Researcher: The target is a bacterial Knr4/Smi1-like domain-containing protein: MNKESLTEKLLNLVEGRETPESWRSWWDEHETELEALLNRGEFLKLKPCRHGFQWVPVFGSQKGAIAILEKSGTAFEASNLYQERYLAELDAFCKEQERVQREKQAKFKADNPEMFRRYPKFSKALAKVLDTSDEIKPAATEEQIGNQESVLDFTLPSQVREFFLLTAGINVSTGVILTLSGMFDLTIHGERYCVLGEFWKEADGDQLLLRPGEDTIWYYAHEQDKVKRLCNDMTELLEKKLARYLNEQ

The starting nanobody, numbered sequentially along its chain, is: QWQLVESGGGLVQAGGSLRLSCTASGFSSFFRGIAWYRQTAGNEREWVAFITRGGRKKYAKSVKGRFTISRDNAKNTVYLQMNSLKPEDTAVYYCATVYRYTRYGFEPLYWGQGTPVTVSS

Folding the sequences together gives this model.
């Protein structure tokens, strides 16, 4: 491949005559030659990215090709086709995500009326942030809770038990994880805790802790290796701390 | 229709400051927020900072304490205030919409065109 045939290919790309498939196939066939012909910056800007939207890679490569043609003084008339197709693809994706989110919010509300009555601030904040990756489990049974207490050798505070009788767990990808089955023992500085879940108040992966015989919710700031008192009980955790955090998301 | 436009880049001496702006228009909804990324020649884009729709902020370790992300909802604009700039902060800065945010990172969806920043020694 020489500079004349490269220029002709870049013109085809810039002027909208390549498809996402034809551009990807050509790139894959010629990548080693292109790495030798182009400086590193040009090569990286021209290289089609990996992306779930089919028009993103060819639109990105078009911008790189424009820069190369401008530098060489080659005349061209850039097509808007790739941008138009990408924006249509993006709009369709956004509309579908909005539809799915509204459905998930409506289902959460319909399936969990007692949670909305008992923890209205938490439940409203949670509903607003739910997306396709988040999970809300059905209520745990008394037997399931008792089994986990036996495994942990730990009696749950009554308000924590009441929460799990409404849902066996909540996993919100942005930093709230409260699942019955996910609870485990943790020793920090010689003291035993039961990990209730995660709350990324200060850092990703920070944990909520329980102590035997206490209603108090403790916070493990794991980057500082520090246990701090967070709040008085499960109701305050849900209705104040987590609700505020979720509304900030 | 959809636009995400960065501005405020330029040349500045080490120790100086710049404020980048990212103005969004034509967006129908919502995603989790807006992130800033930066890219040096020959390298992959590197995450810098993120602000959620609700105003919660996150920073890469390399910029924490020096950079501040903020937003003005009336102007649909996100700002990156960059203080105590170092030559290693030299890059093209991009804003991006973030459609999903997990413990594994950010999933950017739509990118601006970039604004170059040069920090001279």
């Amino acid at each position: 491949m020489n500079k004349e045939s490269l220029t002709e290919k870049l013109l085809n790309l810039v002027e909208g005559r390549e498809t996402p498939e034809s551009w990807r196939s050509w790139w894959d066939e010629h990548e080693t030659e292109l790495e030798a012909l182009l400086n590193r910056g040009e090569f990286l800007k021209l290289k089609p990215c990996r992306h779930g939207f089919q028009w993103v890679p060819v639109f990105g490569s078009q911008k790189g090709a424009i820069a190369i043609l401008e530098k060489s003084g080659t005349a061209f008339e850039a097509s808007n086709l790739y941008q138009e197709r990408y924006l249509a693809e993006l709009d369709a994706f956004c509309k579908e995500q909005e539809r799915v989110q509204r459905e998930k919010q409506a289902k959460f509300k319909a399936d969990n009326p007692e949670m909305f009555r008992r923890y209205p601030k938490f439940s409203k904040a949670l509903a607003k942030v739910l997306d396709t990756s988040d999970e809300i489990k059905p209520a745990a049974t008394e037997e399931q809770i008792g089994n986990q207490e036996s495994v942990l050798d730990f009696t749950l505070p009554s308000q924590v038990r009441e929460f799990f009788l409404l849902t066996a767990g909540i996993n919100v990808s942005t930093g709230v994880i409260l699942t019955l089955s996910g609870m485990f023992d943790l020793t920090i500085h010689g003291e035993r805790y039961c990990v209730l879940g995660e709350f990324w108040k200060e850092a990703d992966g920070d944990q909520l802790l329980l102590r035997p015989g206490e209603d108090t919710i403790w916070y493990y700031a794991h980057e500082q290796d520090k246990v701090k008192r967070l709040c008085n009980d499960m109701t305050e955790l849900l209705e104040k701390k987590l609700a505020r955090y979720l509304n900030e998301q | 229709q959809w636009q995400l436009v960065e501005s405020g880049g330029g040349l500045v001496q080490a120790g100086g400051s710049l404020r980048l702006s990212c103005t969004a228009s034509g967006f129908s909804s919502f995603f989790r927020g807006i992130a800033w990324y930066r890219q040096t020649a020959g390298n992959e884009r590197e995450w810098v900072a993120f602000i959620t729709r609700g105003g919660r902020k996150k920073y890469a370790k390399s910029v924490k304490g020096r950079f501040t992300i903020s937003r003005d909802n009336a102007k649909n604009t996100v700002y990156l205030q960059m203080n105590s700039l170092k030559p290693e902060d030299t890059a093209v800065y991009y804003c991006a919409t973030v459609y999903r945010y997990t413990r594994y990172g950010f999933e950017p969806l739509y990118w601006g065109q970039g604004t170059p920043v040069t920090v001279s020694s």

Modeller: All structures and outcomes here are computed predictions, so experiments might show something different.

Researcher: Binder R103, in CDR3, forms a salt bridge with target E198 and lies against W200. Does R103G undermine the predicted binding?

Modeller: Yes, it does. No reliable pose emerges, probably because glycine offers neither the charge nor the side chain to cover that tryptophan.

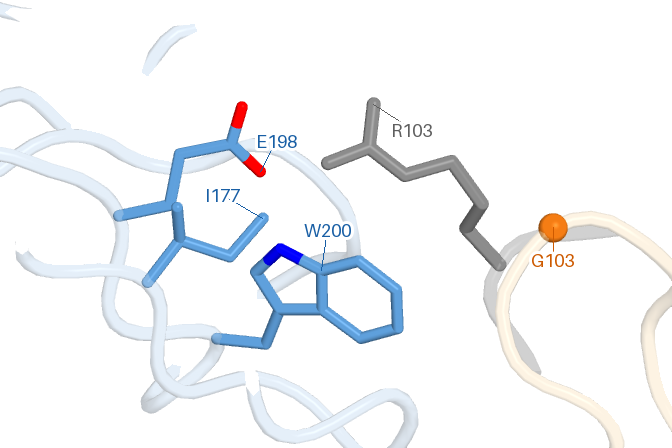
R103G overlaid on the earlier pose, with the old side chain gray, the new residue orange and target I177, E198 and W200 blue. In every panel, a dashed line is a polar contact in that particular model; the text goes by what most predictions agree on, which may be fewer bonds.

Researcher: In CDR1, R32 pairs with target D131 and hydrogen-bonds to the V129 backbone. True or false: R32Y strengthens predicted binding.

Modeller: False; it gets far weaker, and the placement is uncertain. Tyrosine presumably cannot replace a positive charge beside that aspartate.

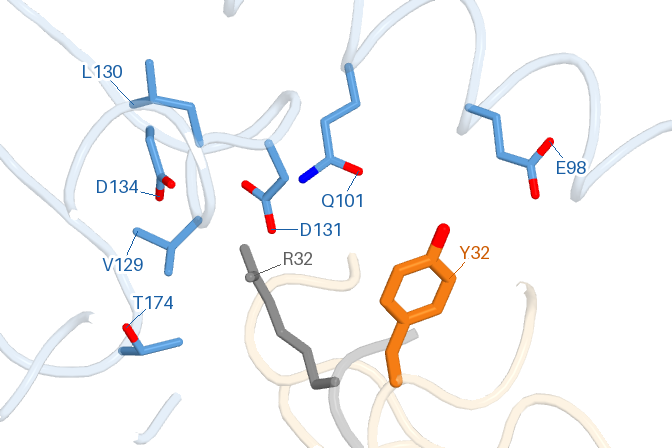
R32Y overlaid on the earlier pose, near target V129, D131 and D134.

Researcher: Y101D replaces a CDR3 ring resting on target T174. Would dropping it mean missing a better binder?

Modeller: No, drop it; predicted binding declines. The pose is unresolved, but aspartate may be repelled by nearby target D204.

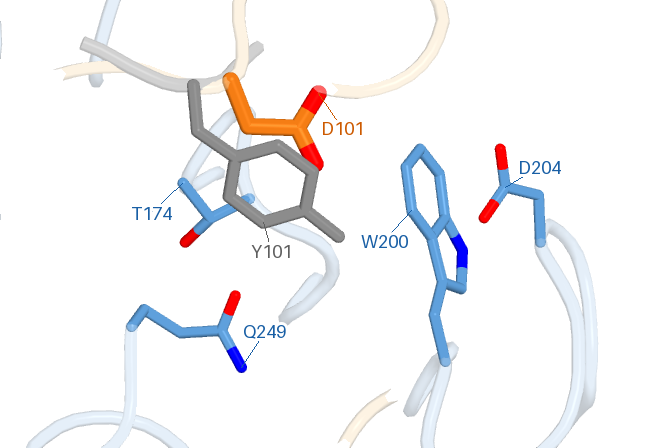
Y101D with target T174, W200 and D204.

Researcher: Y110, in CDR3, sits against the target's helical Y86, L87 and L90. Does Y110W undermine that fit?

Modeller: Yes, modelled binding weakens. Tryptophan keeps the same neighbours, while binder R100 loses its hydrogen bond to target T132. These contacts don't clearly explain the decline.

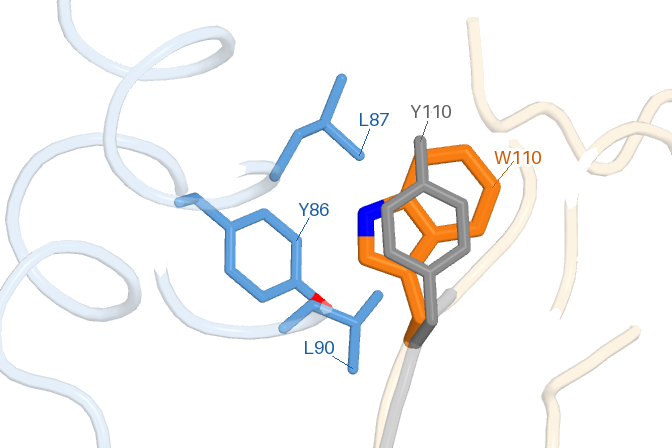
Y110W with target Y86, L87 and L90.

Researcher: Y99, also in CDR3, touches target F93. True or false: Y99D improves predicted binding.

Modeller: False; it falls sharply, with no dependable pose. Putting a charge against a hydrophobic ring is probably costly.

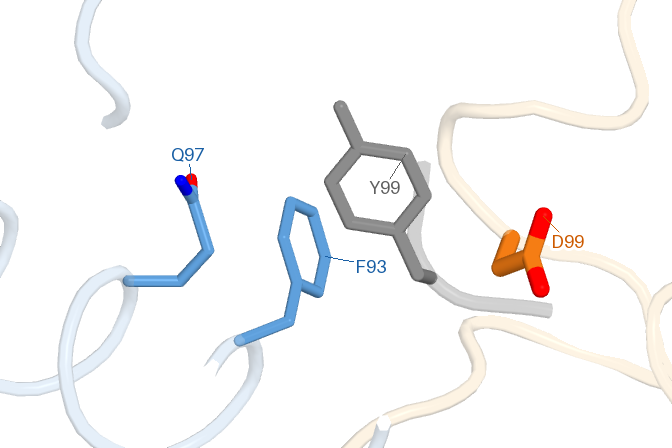
Y99D with target F93 and Q97.

Researcher: Y99W changes that same contact with target F93. Would I miss a better binder by skipping it?

Modeller: Yes, it is predicted to bind better and becomes the working design. The larger ring reaches target Q97 as well as F93, which plausibly helps. Binder G54 and Y101 gain backbone hydrogen bonds to target Q249 and S173 respectively, while binder R100 loses its bond to target T132.

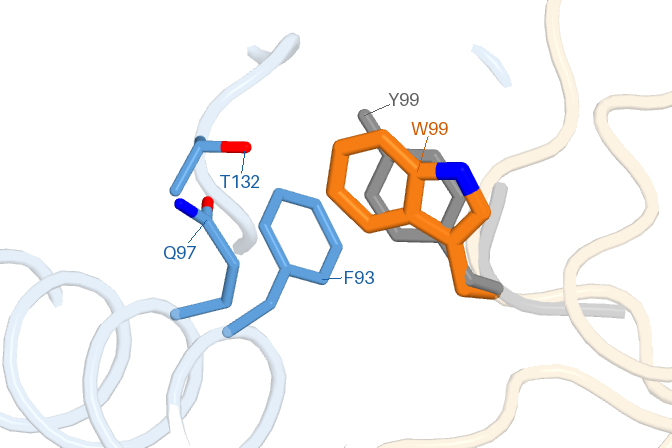
Y99W with target F93, Q97 and T132.

Researcher: Next come K58R, Y101R, Y104F and G105Y together. K58, in CDR2, pairs with target D204, and binder Y101 contacts target S173, T174 and D204. The two other CDR3 residues have no steady partner. Does this set undermine the working design?

Modeller: No, it builds on it in the predictions, and all four substitutions carry forward. Both arginines form salt bridges with target D204. R58 also touches target A203 and hydrogen-bonds to the W200 backbone, while R101 lies against that tryptophan. Elsewhere, framework K64 pairs with target E223, and binder R32 reaches target S173 and T174. Binder F104 and Y105 make no lasting contact, so the arginines seem the likelier contributors, though neither is isolated.

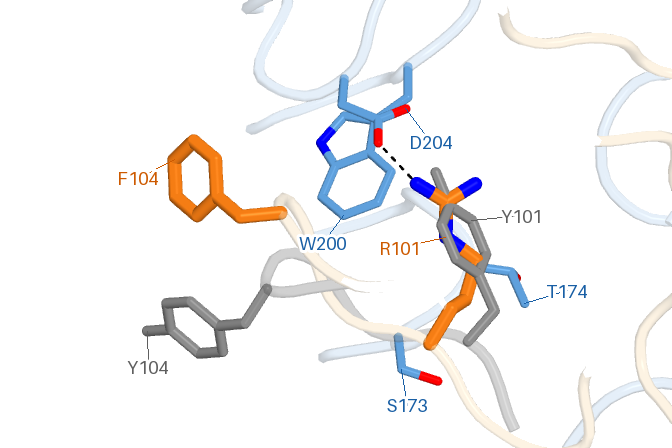
Y101R and Y104F with target S173, T174, W200 and D204.

Researcher: S29N, R53H, G54N and T102V alter glancing contacts: S29 with target E98, R53 and G54 around target Q249, and T102 with target W200 and D204. True or false: they strengthen predicted binding.

Modeller: False; it gets much weaker, and the binder cannot be placed reliably. Such light contacts don't explain the loss, and no single substitution can be blamed.

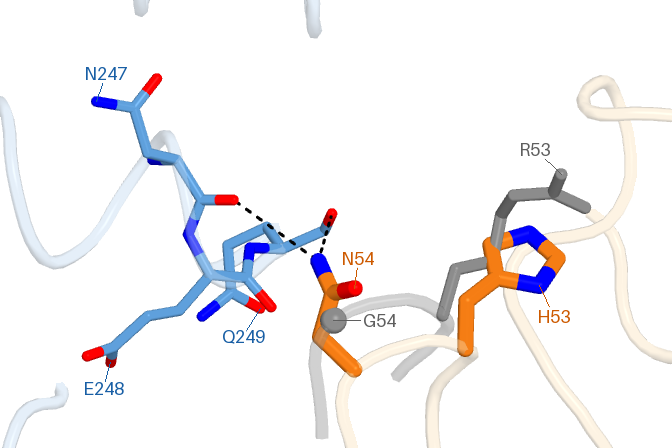
G54N and R53H with target N247, E248 and Q249.

Researcher: T52, in CDR2, hydrogen-bonds to the target's E248 backbone and touches Q249. Would omitting T52R cost me a better binder?

Modeller: No, expected binding drops steeply. Arginine only grazes target T174 and Q249, and the pose shifts. CDR3 gains contacts with target N171 and S173, but binder R32 loses its hold on target V129 and D131. Arginine is probably too long for this spot.

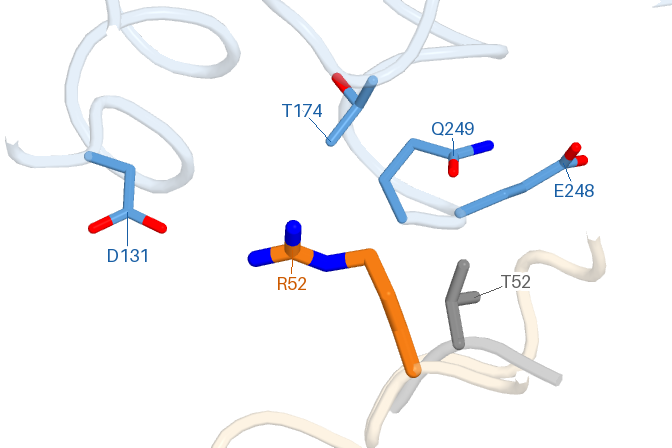
T52R with target T174, E248 and Q249.

Researcher: Consider S28T, R58K, R101Y and Y105I. S28, in CDR1, hydrogen-bonds to target E98, both arginines engage target W200 and D204, and binder Y105 has no steady partner. Do these undermine the working design?

Modeller: Yes, severely, according to the predictions. T28 keeps its bond and I105 remains unengaged. K58 retains only the salt bridge, Y101 turns to target T174 and Q249, and binder R32 loses contacts. This supports a role for the arginine pair without proving it.

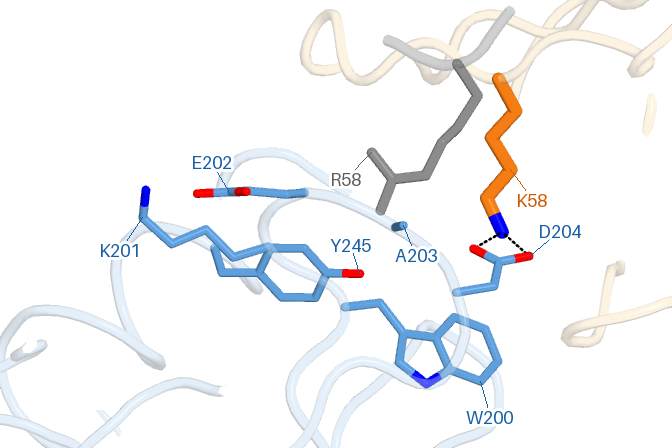
R58K with target W200, A203 and D204.

Researcher: Binder W99 covers target F93 and Q97. True or false: W99I strengthens modelled binding.

Modeller: False; it is far weaker, with no trustworthy pose. Hydrophobicity alone seems insufficient. Taken with tyrosine and aspartate, this suggests a need for a broad aromatic face.

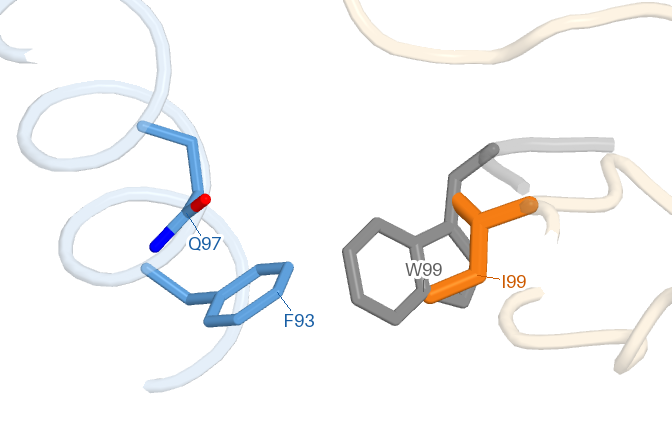
W99I with target F93 and Q97.

Researcher: Binder R103 now pairs with target E198 and lies along W200, D204 and G205. If I leave out R103K, do I miss an improvement?

Modeller: No, computed binding declines greatly and the pose is uncertain. Lysine keeps the charge, so arginine's flat guanidinium group and longer reach probably matter.

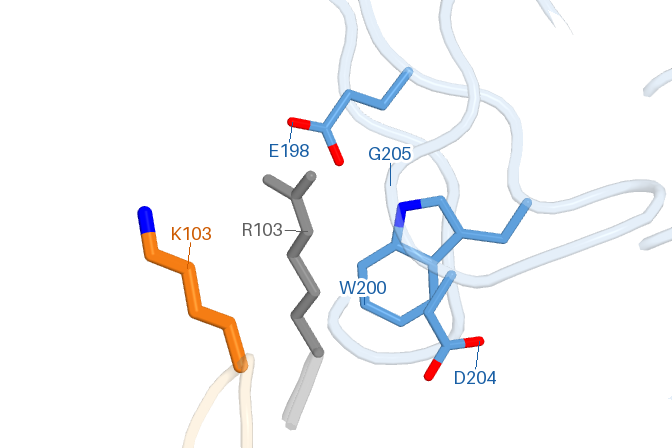
R103K overlaid on the earlier pose, near target E198, W200, D204 and G205.

Researcher: R32I, T52S, R101N and L109I come together. R32 pairs with target D131 and D134, T52 bonds to target E248, and R101 engages target W200 and D204. L109, in CDR3, nestles among target F53, L90 and F93. Is the working design undermined?

Modeller: Yes, predicted binding is much poorer, without a convincing pose. Removing two arginines from acidic partners is a plausible cause, but the four effects cannot be separated.

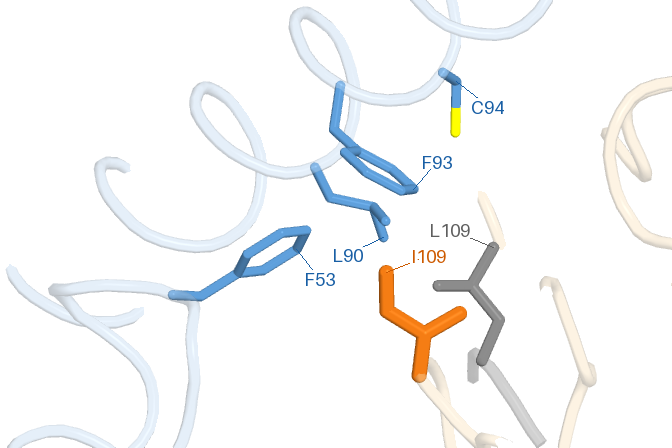
L109I with target F53, L90 and F93.

Researcher: F30, in CDR1, rests on the target's helical C94, Q97 and E98. True or false: F30I strengthens predicted binding.

Modeller: True, it improves, and this becomes the working design. Isoleucine keeps those neighbours, binder W2 reaches target L87, and binder S29 hydrogen-bonds to target Q101. The smaller side chain may let the binder settle against the helix. Meanwhile, binder R32 loses its bond to target S173, and binder R103 its salt bridge to target E198, suggesting that bridge is dispensable.

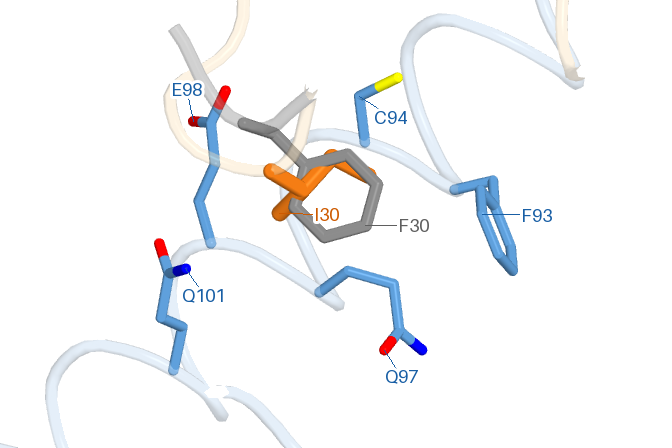
F30I with target C94, Q97, E98 and Q101.

Researcher: Take T52D, G54A, R100A and Y110R. T52 and G54 bond to the target's E248 backbone, R100 brushes target T132 and S133, and Y110 covers target Y86, L87 and L90. Would dropping this design mean missing a better binder?

Modeller: No, it is expected to bind far worse, and its placement is unclear. Aspartate near target E248 or arginine on a hydrophobic patch could hurt, though neither is tested alone.

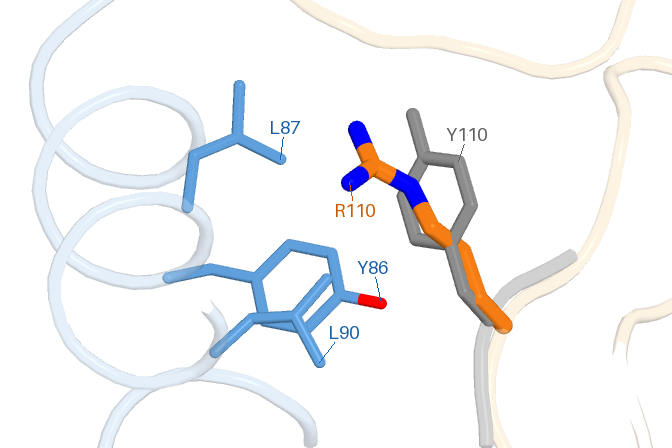
Y110R overlaid on the earlier pose, near target Y86, L87 and L90.

Researcher: Which design is best overall?

Modeller: The one carrying F30I, K58R, Y99W, Y101R, Y104F and G105Y. It has a confidently modelled interface and is predicted to bind far better than the start: QWQLVESGGGLVQAGGSLRLSCTASGFSSIFRGIAWYRQTAGNEREWVAFITRGGRKRYAKSVKGRFTISRDNAKNTVYLQMNSLKPEDTAVYYCATVWRRTRFYFEPLYWGQGTPVTVSS

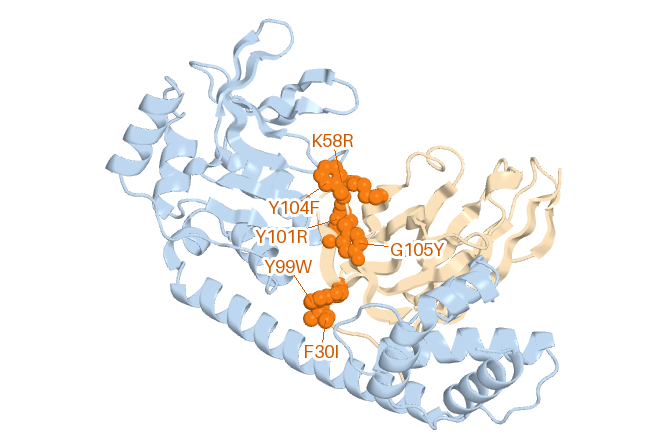
The final complex, with the target pale blue, the binder pale orange and the substituted side chains as orange spheres.

Researcher: What does this target want from a binder?

Modeller: Along the target's helix from Y86 to Q101, the predictions favor well-fitted hydrophobic side chains: isoleucine at binder position 30, tryptophan at 99 and tyrosine at 110. Binder W2 and L109 also sit there, though neither is varied alone.

At the acidic sites they favor arginine: binder R32 beside target D131, and binder R58, R101 and R103 around target W200 and D204. Binder T52 and G54 stay compact where they bond to the target's E248 backbone.

They disfavor aspartate at binder positions 99 and 101, a long arginine at 52, and tyrosine at 32. Even swaps that preserve charge or hydrophobicity, such as R103K, W99I and Y110W, weaken predicted binding, so shape appears to matter alongside chemistry.